# Antibody Fv variants against a DUF1877 domain-containing protein from Micromonosporaceae

Target sequence: MWGSAAARSLGATFLPQLADITEENRGNLQVPPDRLGAFGQECTLLAENVDHLSAMTGYDRDRILHYLTNMQNAIERAKTVGGGIIIW

Starting Fv (chains H: and L:, each numbered sequentially; unprefixed residues are the target's): VH: QVQLKESGPGLVAPSQSLSITCTVSGLSLTDYDINWVRQPPGKGLEWLGMIFHNGVTAYNSTLKSRLSISKDNSKSQIFLKMNSLQTIDDARYYCVREEFGKFLWDYWGQGTLVTVSA VL: QAVVTQESALTTSPGETVTLTCRSSTGAVAKLHLANWVQEKPDHLFTGLIGATDKRIPGVPARFSGSLIGDKAALTITGAQTEDEAIYFCALLYKEQYVFGGGTKLTVL

Predicted complex (target, then binder):
Amino acid sequence: MWGSAAARSLGATFLPQLADITEENRGNLQVPPDRLGAFGQECTLLAENVDHLSAMTGYDRDRILHYLTNMQNAIERAKTVGGGIIIW
Amino acid sequence: QVQLKESGPGLVAPSQSLSITCTVSGLSLTDYDINWVRQPPGKGLEWLGMIFHNGVTAYNSTLKSRLSISKDNSKSQIFLKMNSLQTIDDARYYCVREEFGKFLWDYWGQGTLVTVSA
Amino acid sequence: QAVVTQESALTTSPGETVTLTCRSSTGAVAKLHLANWVQEKPDHLFTGLIGATDKRIPGVPARFSGSLIGDKAALTITGAQTEDEAIYFCALLYKEQYVFGGGTKLTVL
């Protein structure tokens, strides 16, 4: 889903990195503190376009929103402590 | 007034590459997605792929290894490249506009006929 | 891969209501399959009618409507006109792949 043409067509660049890695590389996404704002904007944009993502990919709308909400919550926690995040 | 016009080689030798240009007017390619579709003689339609407003591409999975779609927003042109043509690739090739996120295929070009000589 | 099936031919008369259908081999057609309906007239003139299952493209006559009927996508022409004689294709979206049906030749007598 995150590496889909639908996600990329919306301008996503952080979440697609989870799909750019082979199984040998294990799809980690690392976001340093100074990039959290941009990543948060990407999550908001994807959530605002969840119906488009769901339609194009066939993934469940509510699951997509659930993942994006969890990421946004993680971003806010990281901002509070001045840290970055890692997503698997 | 929106218009799409395909321009291609007409005749292509077997095993050669096809290049078709879709020239658009009355729209900005930064606001719209373009699909490519073909119709073999006497047959139905086949989706080839698309290029999104921001340049991301998607391809028909059965043809992906032979296809490349690109564009030049400043020239209002979209390009279809297809390698290793055979007679099964005989068709009229069309570009089709789609407003991003709306899934409405509203304007079609007239199509350009491509024949792969045996 | 999905196979999309349409009636090969239908005949109607001016003023009648006719419904064309679009069926998928993978199961019921839903709104998320985003059916598109396109009309082909001589000589190779294609005109979009309906997208996103039920959204009429601006400029298309109000007699054309898109819907889901049972397990199929449907194009309904309410009050067919002689100029509606054409070939009609549907396309369905499956996992970022558009798949066309074989087309329905509509005759208006």

All structures and binding effects described here are computed, not measured.

## CDR-H2 and CDR-L3

The predicted binding call for H:N54F is a large loss. In the starting design, H:Asn54 lies against Ser9 and hydrogen-bonds to the backbone of Arg8 and Ser9. The variant has no reliable modelled pose, plausibly because phenylalanine is bulkier and cannot supply those bonds.

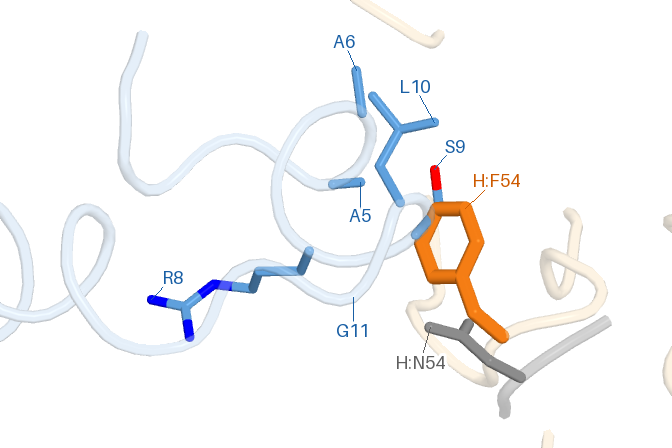
H:N54F laid onto the earlier pose near Arg8 and Ser9, with the old side chain gray, the new one orange and target residues blue. Throughout, dashed lines are the polar contacts of just the one model drawn; only those that persist from model to model count as bonds in the text.

L:E96A is evaluated for its effect on binding, and the prediction is strongly unfavorable. L:Glu96 contacts Ser4, Ala5 and Met56, pairs backbone to backbone with Met56, and hydrogen-bonds to the backbone of Ala5 and Ala6. These alanines begin a helix, where exposed amide groups suit a carboxylate. Alanine cannot cap them, which may explain why no dependable pose emerges.

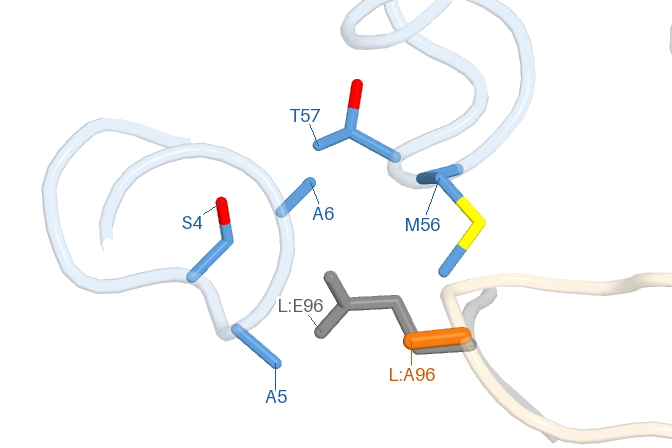
L:E96A beside Ser4, Ala5, Ala6 and Met56.

## Contacts with both target helices

The H:V56I + H:G101L + L:L34V combination enhances predicted affinity and becomes the current lead. H:Ile56 keeps valine's contacts with Ala5, Arg8 and Ser9, while H:Leu101 in CDR-H3 rests against His52, which glycine only grazed. In CDR-L1, the shorter L:Val34 withdraws from Ala55, and L:Leu32 gains contact there. Added nonpolar coverage may help, but this variant does not separate the replacements.

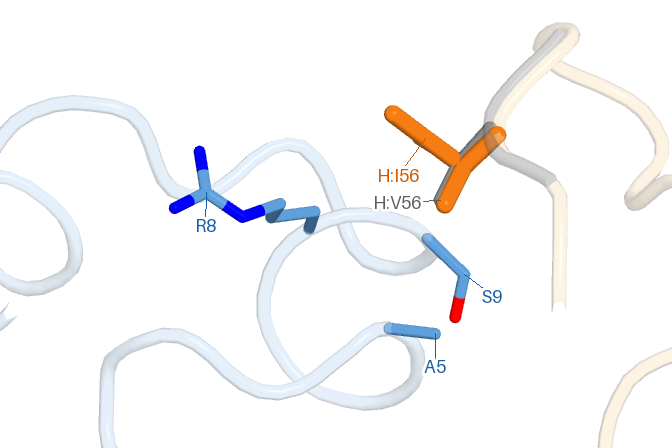
H:V56I beside Ala5, Arg8 and Ser9.

For L:L93I, the predicted affinity shows no real departure from the current lead. Both isomers sit against Met56, whose flexible, nonpolar side chain probably accommodates either shape. L:Leu32 loses its Ala55 contact at no evident cost. The replacement is not retained here.

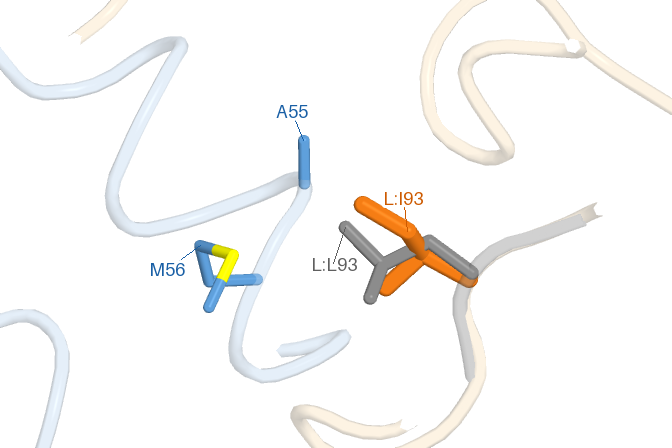
L:L93I beside Ala55 and Met56.

The computed verdict on H:I56D + L:L93F + L:E96M is sharply reduced binding, and no trustworthy pose is obtained. Aspartate puts charge where isoleucine covered Ala5, Arg8 and Ser9, phenylalanine adds bulk at the Met56 contact, and methionine removes the carboxylate that bonded to Ala5 and Ala6. The last could suffice, given L:E96A, but all may contribute.

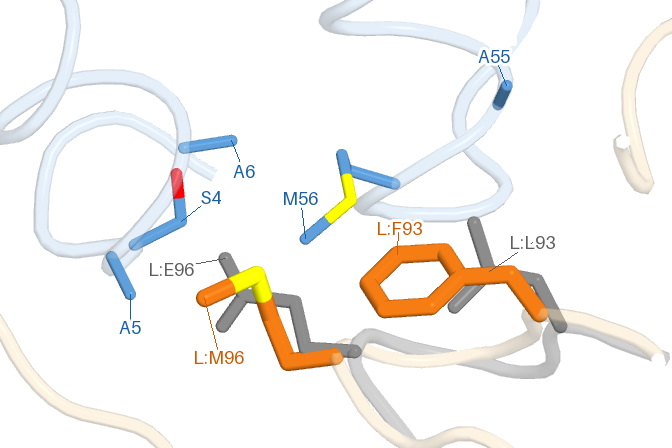
L:E96M and L:L93F laid onto the earlier pose near Ala5, Ala6 and Met56.

H:D33V + H:T57I + L:L93I is a predicted improvement and takes over as the current lead. Position H:33 makes no stable target contact before or after, H:57 still only brushes Ala5, and L:93 stays on Met56. L:Glu96 gains Thr57, while H:Phe52 loses Ala5 and H:His53 loses its bond to the Ser9 backbone. The earlier neutrality of L:L93I points toward the heavy-chain replacements, but the contacts do not explain the gain.

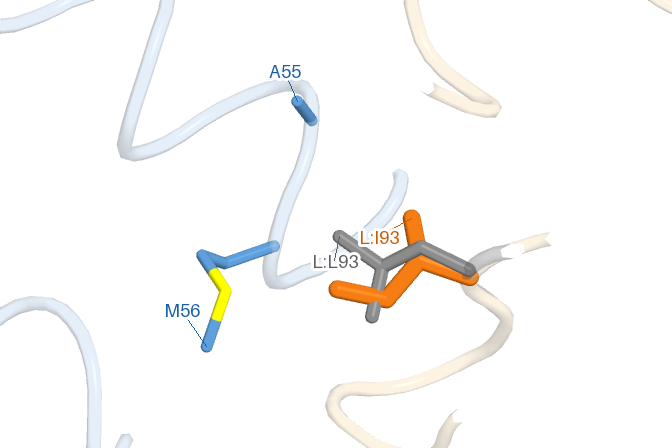
L:L93I with neighboring Ala55 and Met56.

## The light-chain loops

The modelled binding call for L:E96H is a large loss. Histidine preserves glutamate's packing and adds contact with Ala6. It keeps the hydrogen bond to Ala6 and the backbone pairing with Met56, but trades the Ala5 bond for another to the Met56 backbone. A mostly neutral ring seems a poor substitute for a carboxylate at the helix start, however extensive its contacts.

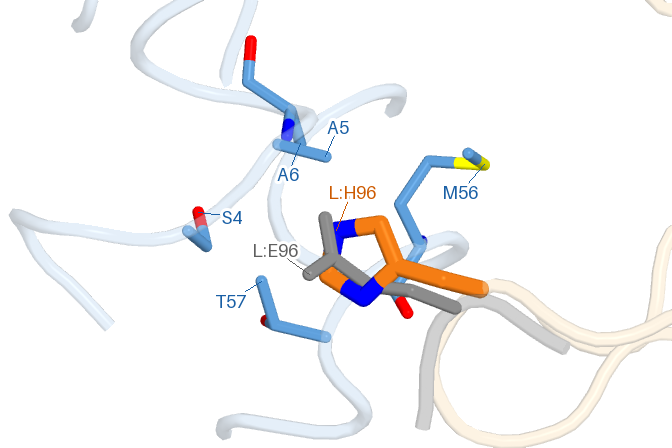
L:E96H among Ser4, Ala5, Ala6, Met56 and Thr57.

When L:L32K is evaluated, the prediction is neutral, so the current lead stays. Leucine packs against Ala55, whereas lysine merely skims Ala55 and Gly58. This contact appears peripheral enough to tolerate a flexible, charged side chain.

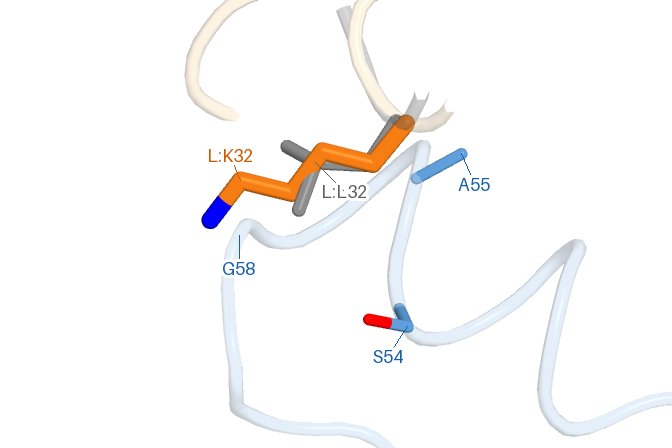
L:L32K near Ser54, Ala55 and Gly58.

## CDR-H3 and its surroundings

The H:F100N + H:F103V + L:V34F combination greatly reduces predicted affinity. H:Phe100 covers Ser9 and Leu10, but asparagine holds no lasting contact. H:Phe103 spans His52, Ala55 and Met56, while valine only just reaches His52 and Met56. L:Phe34 improves contact with Ala55, and L:Glu96 loses Thr57. Removing the broad aromatic surfaces of CDR-H3 is a likely cause, though no replacement is isolated.

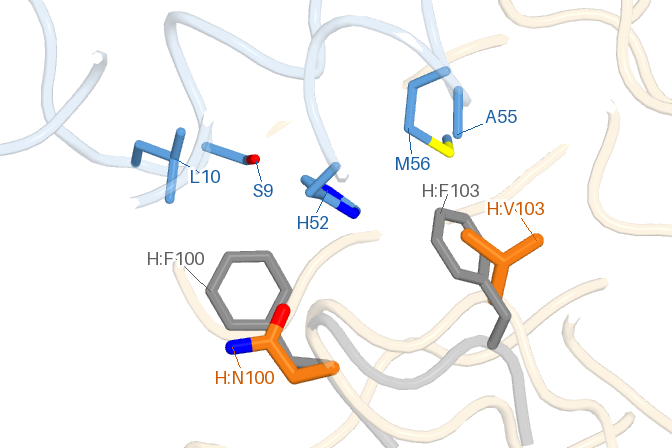
H:F103V and H:F100N facing Ser9, Leu10, His52, Ala55 and Met56.

For H:A58F + H:L101V + L:I93S, predicted affinity declines steeply from the current lead, and the pose cannot be assigned with confidence. Phenylalanine may crowd a site where alanine hardly meets Ala5. Valine shortens the side chain facing His52, and serine removes nonpolar surface from the Met56 contact. Their individual shares are unknown.

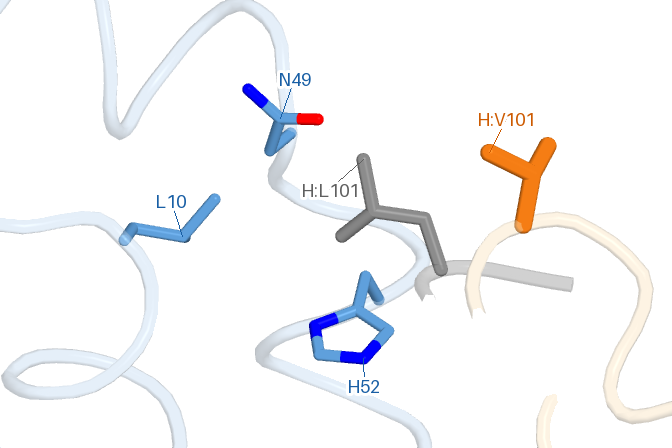
H:L101V laid onto the earlier pose near Leu10, Asn49 and His52.

The computed verdict on H:L101P + L:L32K + L:I93L is reduced binding. Proline still contacts His52, as H:Phe100 now does too. L:Lys32 stays on Ala55 and bonds to the Gly58 backbone, L:Leu93 adds Ala55 to Met56, and L:Glu96 loses Thr57. Both light-chain exchanges were about neutral in single replacements, so proline's constraint on the loop is a reasonable but unproven suspect.

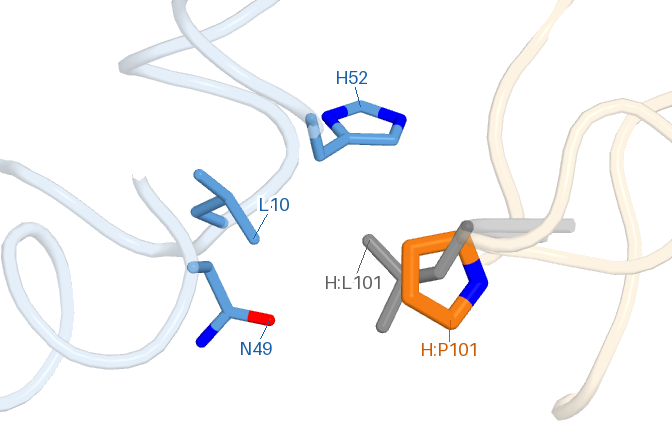
H:L101P near Leu10, Asn49 and His52.

## Loop positions bordering the interface

H:E99K yields essentially no predicted change from the current lead and is not kept. Neither side chain at this CDR-H3 position engages the target consistently, which may be why a charge reversal is tolerated.

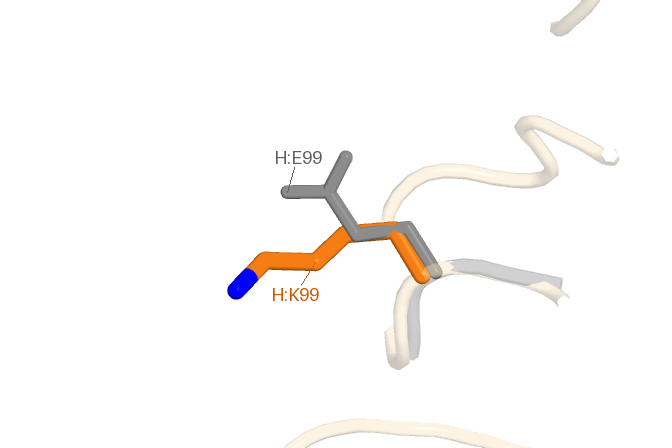
H:E99K, with no target residue close enough to draw.

The predicted binding call for L:H33P is a gain, making this variant the current lead. Neither histidine nor proline holds a target contact, so direct interactions do not account for the result. Proline may restrict CDR-L1 to a useful conformation.

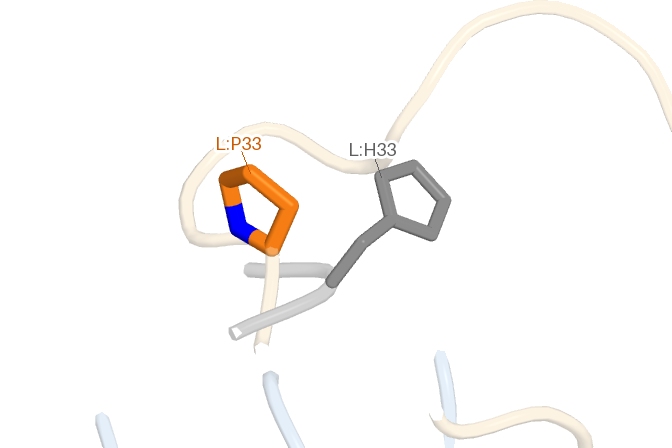
L:H33P, with no target residue within drawing range.

## The loops facing His52 and Met56

H:L101G is evaluated next, and the predicted effect is unfavorable. Restoring glycine reduces packing against His52 to a glancing contact and probably loosens the loop. This isolated reversion shows that leucine contributes in the current lead and suggests it also helped when first introduced.

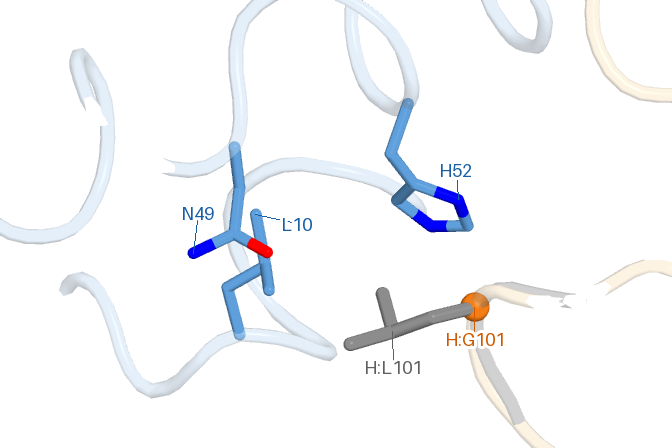
H:L101G near Leu10, Asn49 and His52.

The H:L101I + L:L32Q + L:I93F combination markedly lowers predicted affinity. Isoleucine keeps the His52 contact and phenylalanine keeps Met56, but glutamine gives up the contact that L:Leu32 makes with Asp51 in the current lead. H:Phe52 gains Met56, and L:Glu96 loses Thr57. With most packing preserved, the contacts explain little; altered branching at H:101 or bulk at L:93 may worsen the fit.

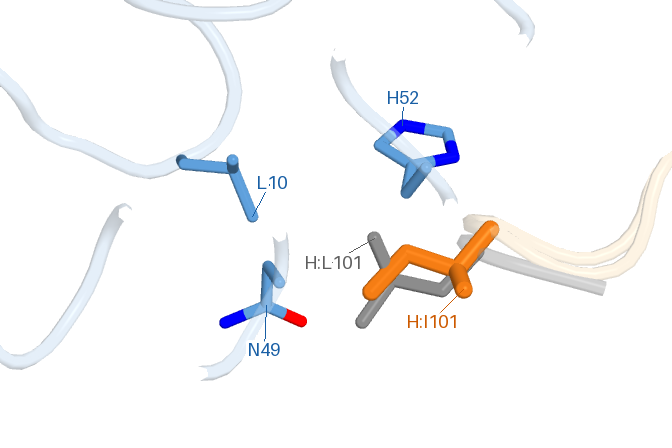
H:L101I near Leu10, Asn49 and His52.

For H:I57T + H:L101I + H:F103V, predicted affinity falls far below that of the current lead. Threonine, like isoleucine, only grazes Ala5. H:Ile101 exchanges packing on His52 for a hydrogen bond from its own backbone, and H:Val103 keeps Met56 but loses His52 and Ala55. H:Met50 and H:Phe52 gain Met56, and H:Phe52 also regains Ala5. These additions apparently cannot compensate, perhaps because His52 is left poorly covered.

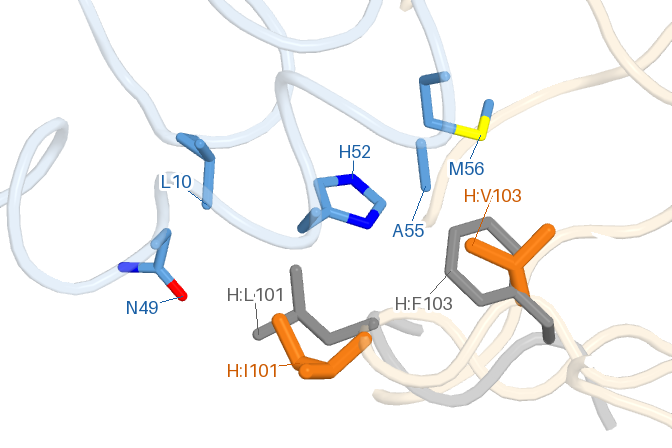
H:F103V and H:L101I near His52, Ala55 and Met56.

The computed verdict on H:I57V + H:F103L + L:E96Y is greatly reduced binding, with no credible pose. Valine trims a marginal Ala5 contact, leucine removes the ring that spanned His52, Ala55 and Met56, and tyrosine replaces the carboxylate at Ala5 and Ala6. The outcome matches the other L:Glu96 replacements, although it cannot be assigned to that position alone.

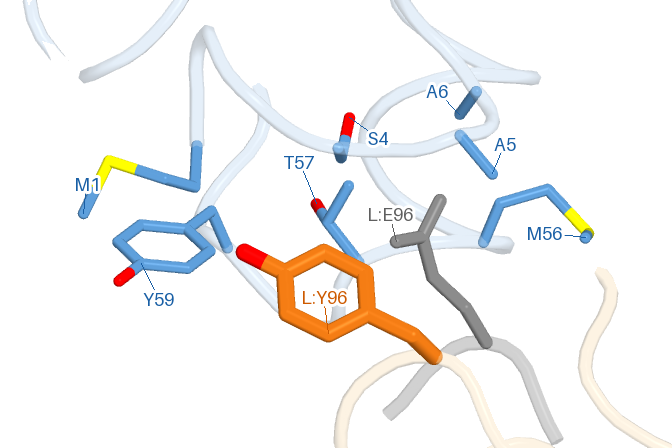
L:E96Y near Ser4, Ala5, Ala6, Met56 and Thr57.

## The resulting interface

The best design overall carries H:D33V + H:V56I + H:T57I + H:G101L + L:H33P + L:L34V + L:L93I. It is predicted to bind far better than the starting Fv, with a confidently modelled interface.

Final Fv: VH: QVQLKESGPGLVAPSQSLSITCTVSGLSLTDYVINWVRQPPGKGLEWLGMIFHNGIIAYNSTLKSRLSISKDNSKSQIFLKMNSLQTIDDARYYCVREEFLKFLWDYWGQGTLVTVSA VL: QAVVTQESALTTSPGETVTLTCRSSTGAVAKLPVANWVQEKPDHLFTGLIGATDKRIPGVPARFSGSLIGDKAALTITGAQTEDEAIYFCALIYKEQYVFGGGTKLTVL

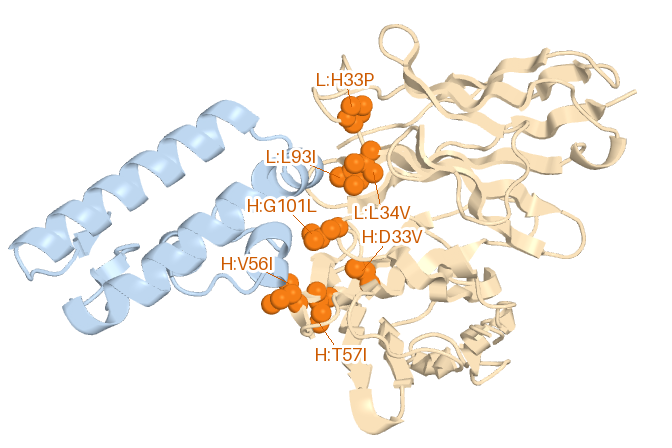
The final complex, with the target pale blue, the binder pale orange and side chains that differ from the start as orange spheres.

The predictions favor polar anchors on the target's first helix: glutamate at L:96 for the backbone of Ala5 and Ala6, and asparagine at H:54 for that of Arg8 and Ser9. Every variant replacing either fares much worse.

Around these anchors, the models favor nonpolar packing: isoleucine at H:56 across Ala5, Arg8 and Ser9, leucine at H:101 against His52, and leucine or isoleucine at L:93 against Met56. Phenylalanine appears preferred at H:100, over Ser9 and Leu10, and at H:103, over His52, Ala55 and Met56, although that evidence comes only from combined replacements. Proline at L:33 helps without a stable target contact, while L:32 and H:99 tolerate lysine.

The predictions argue against removing either anchor, shrinking the CDR-H3 side chains that cover the helices, or assuming that extra contacts will make up for a poorer chemical match.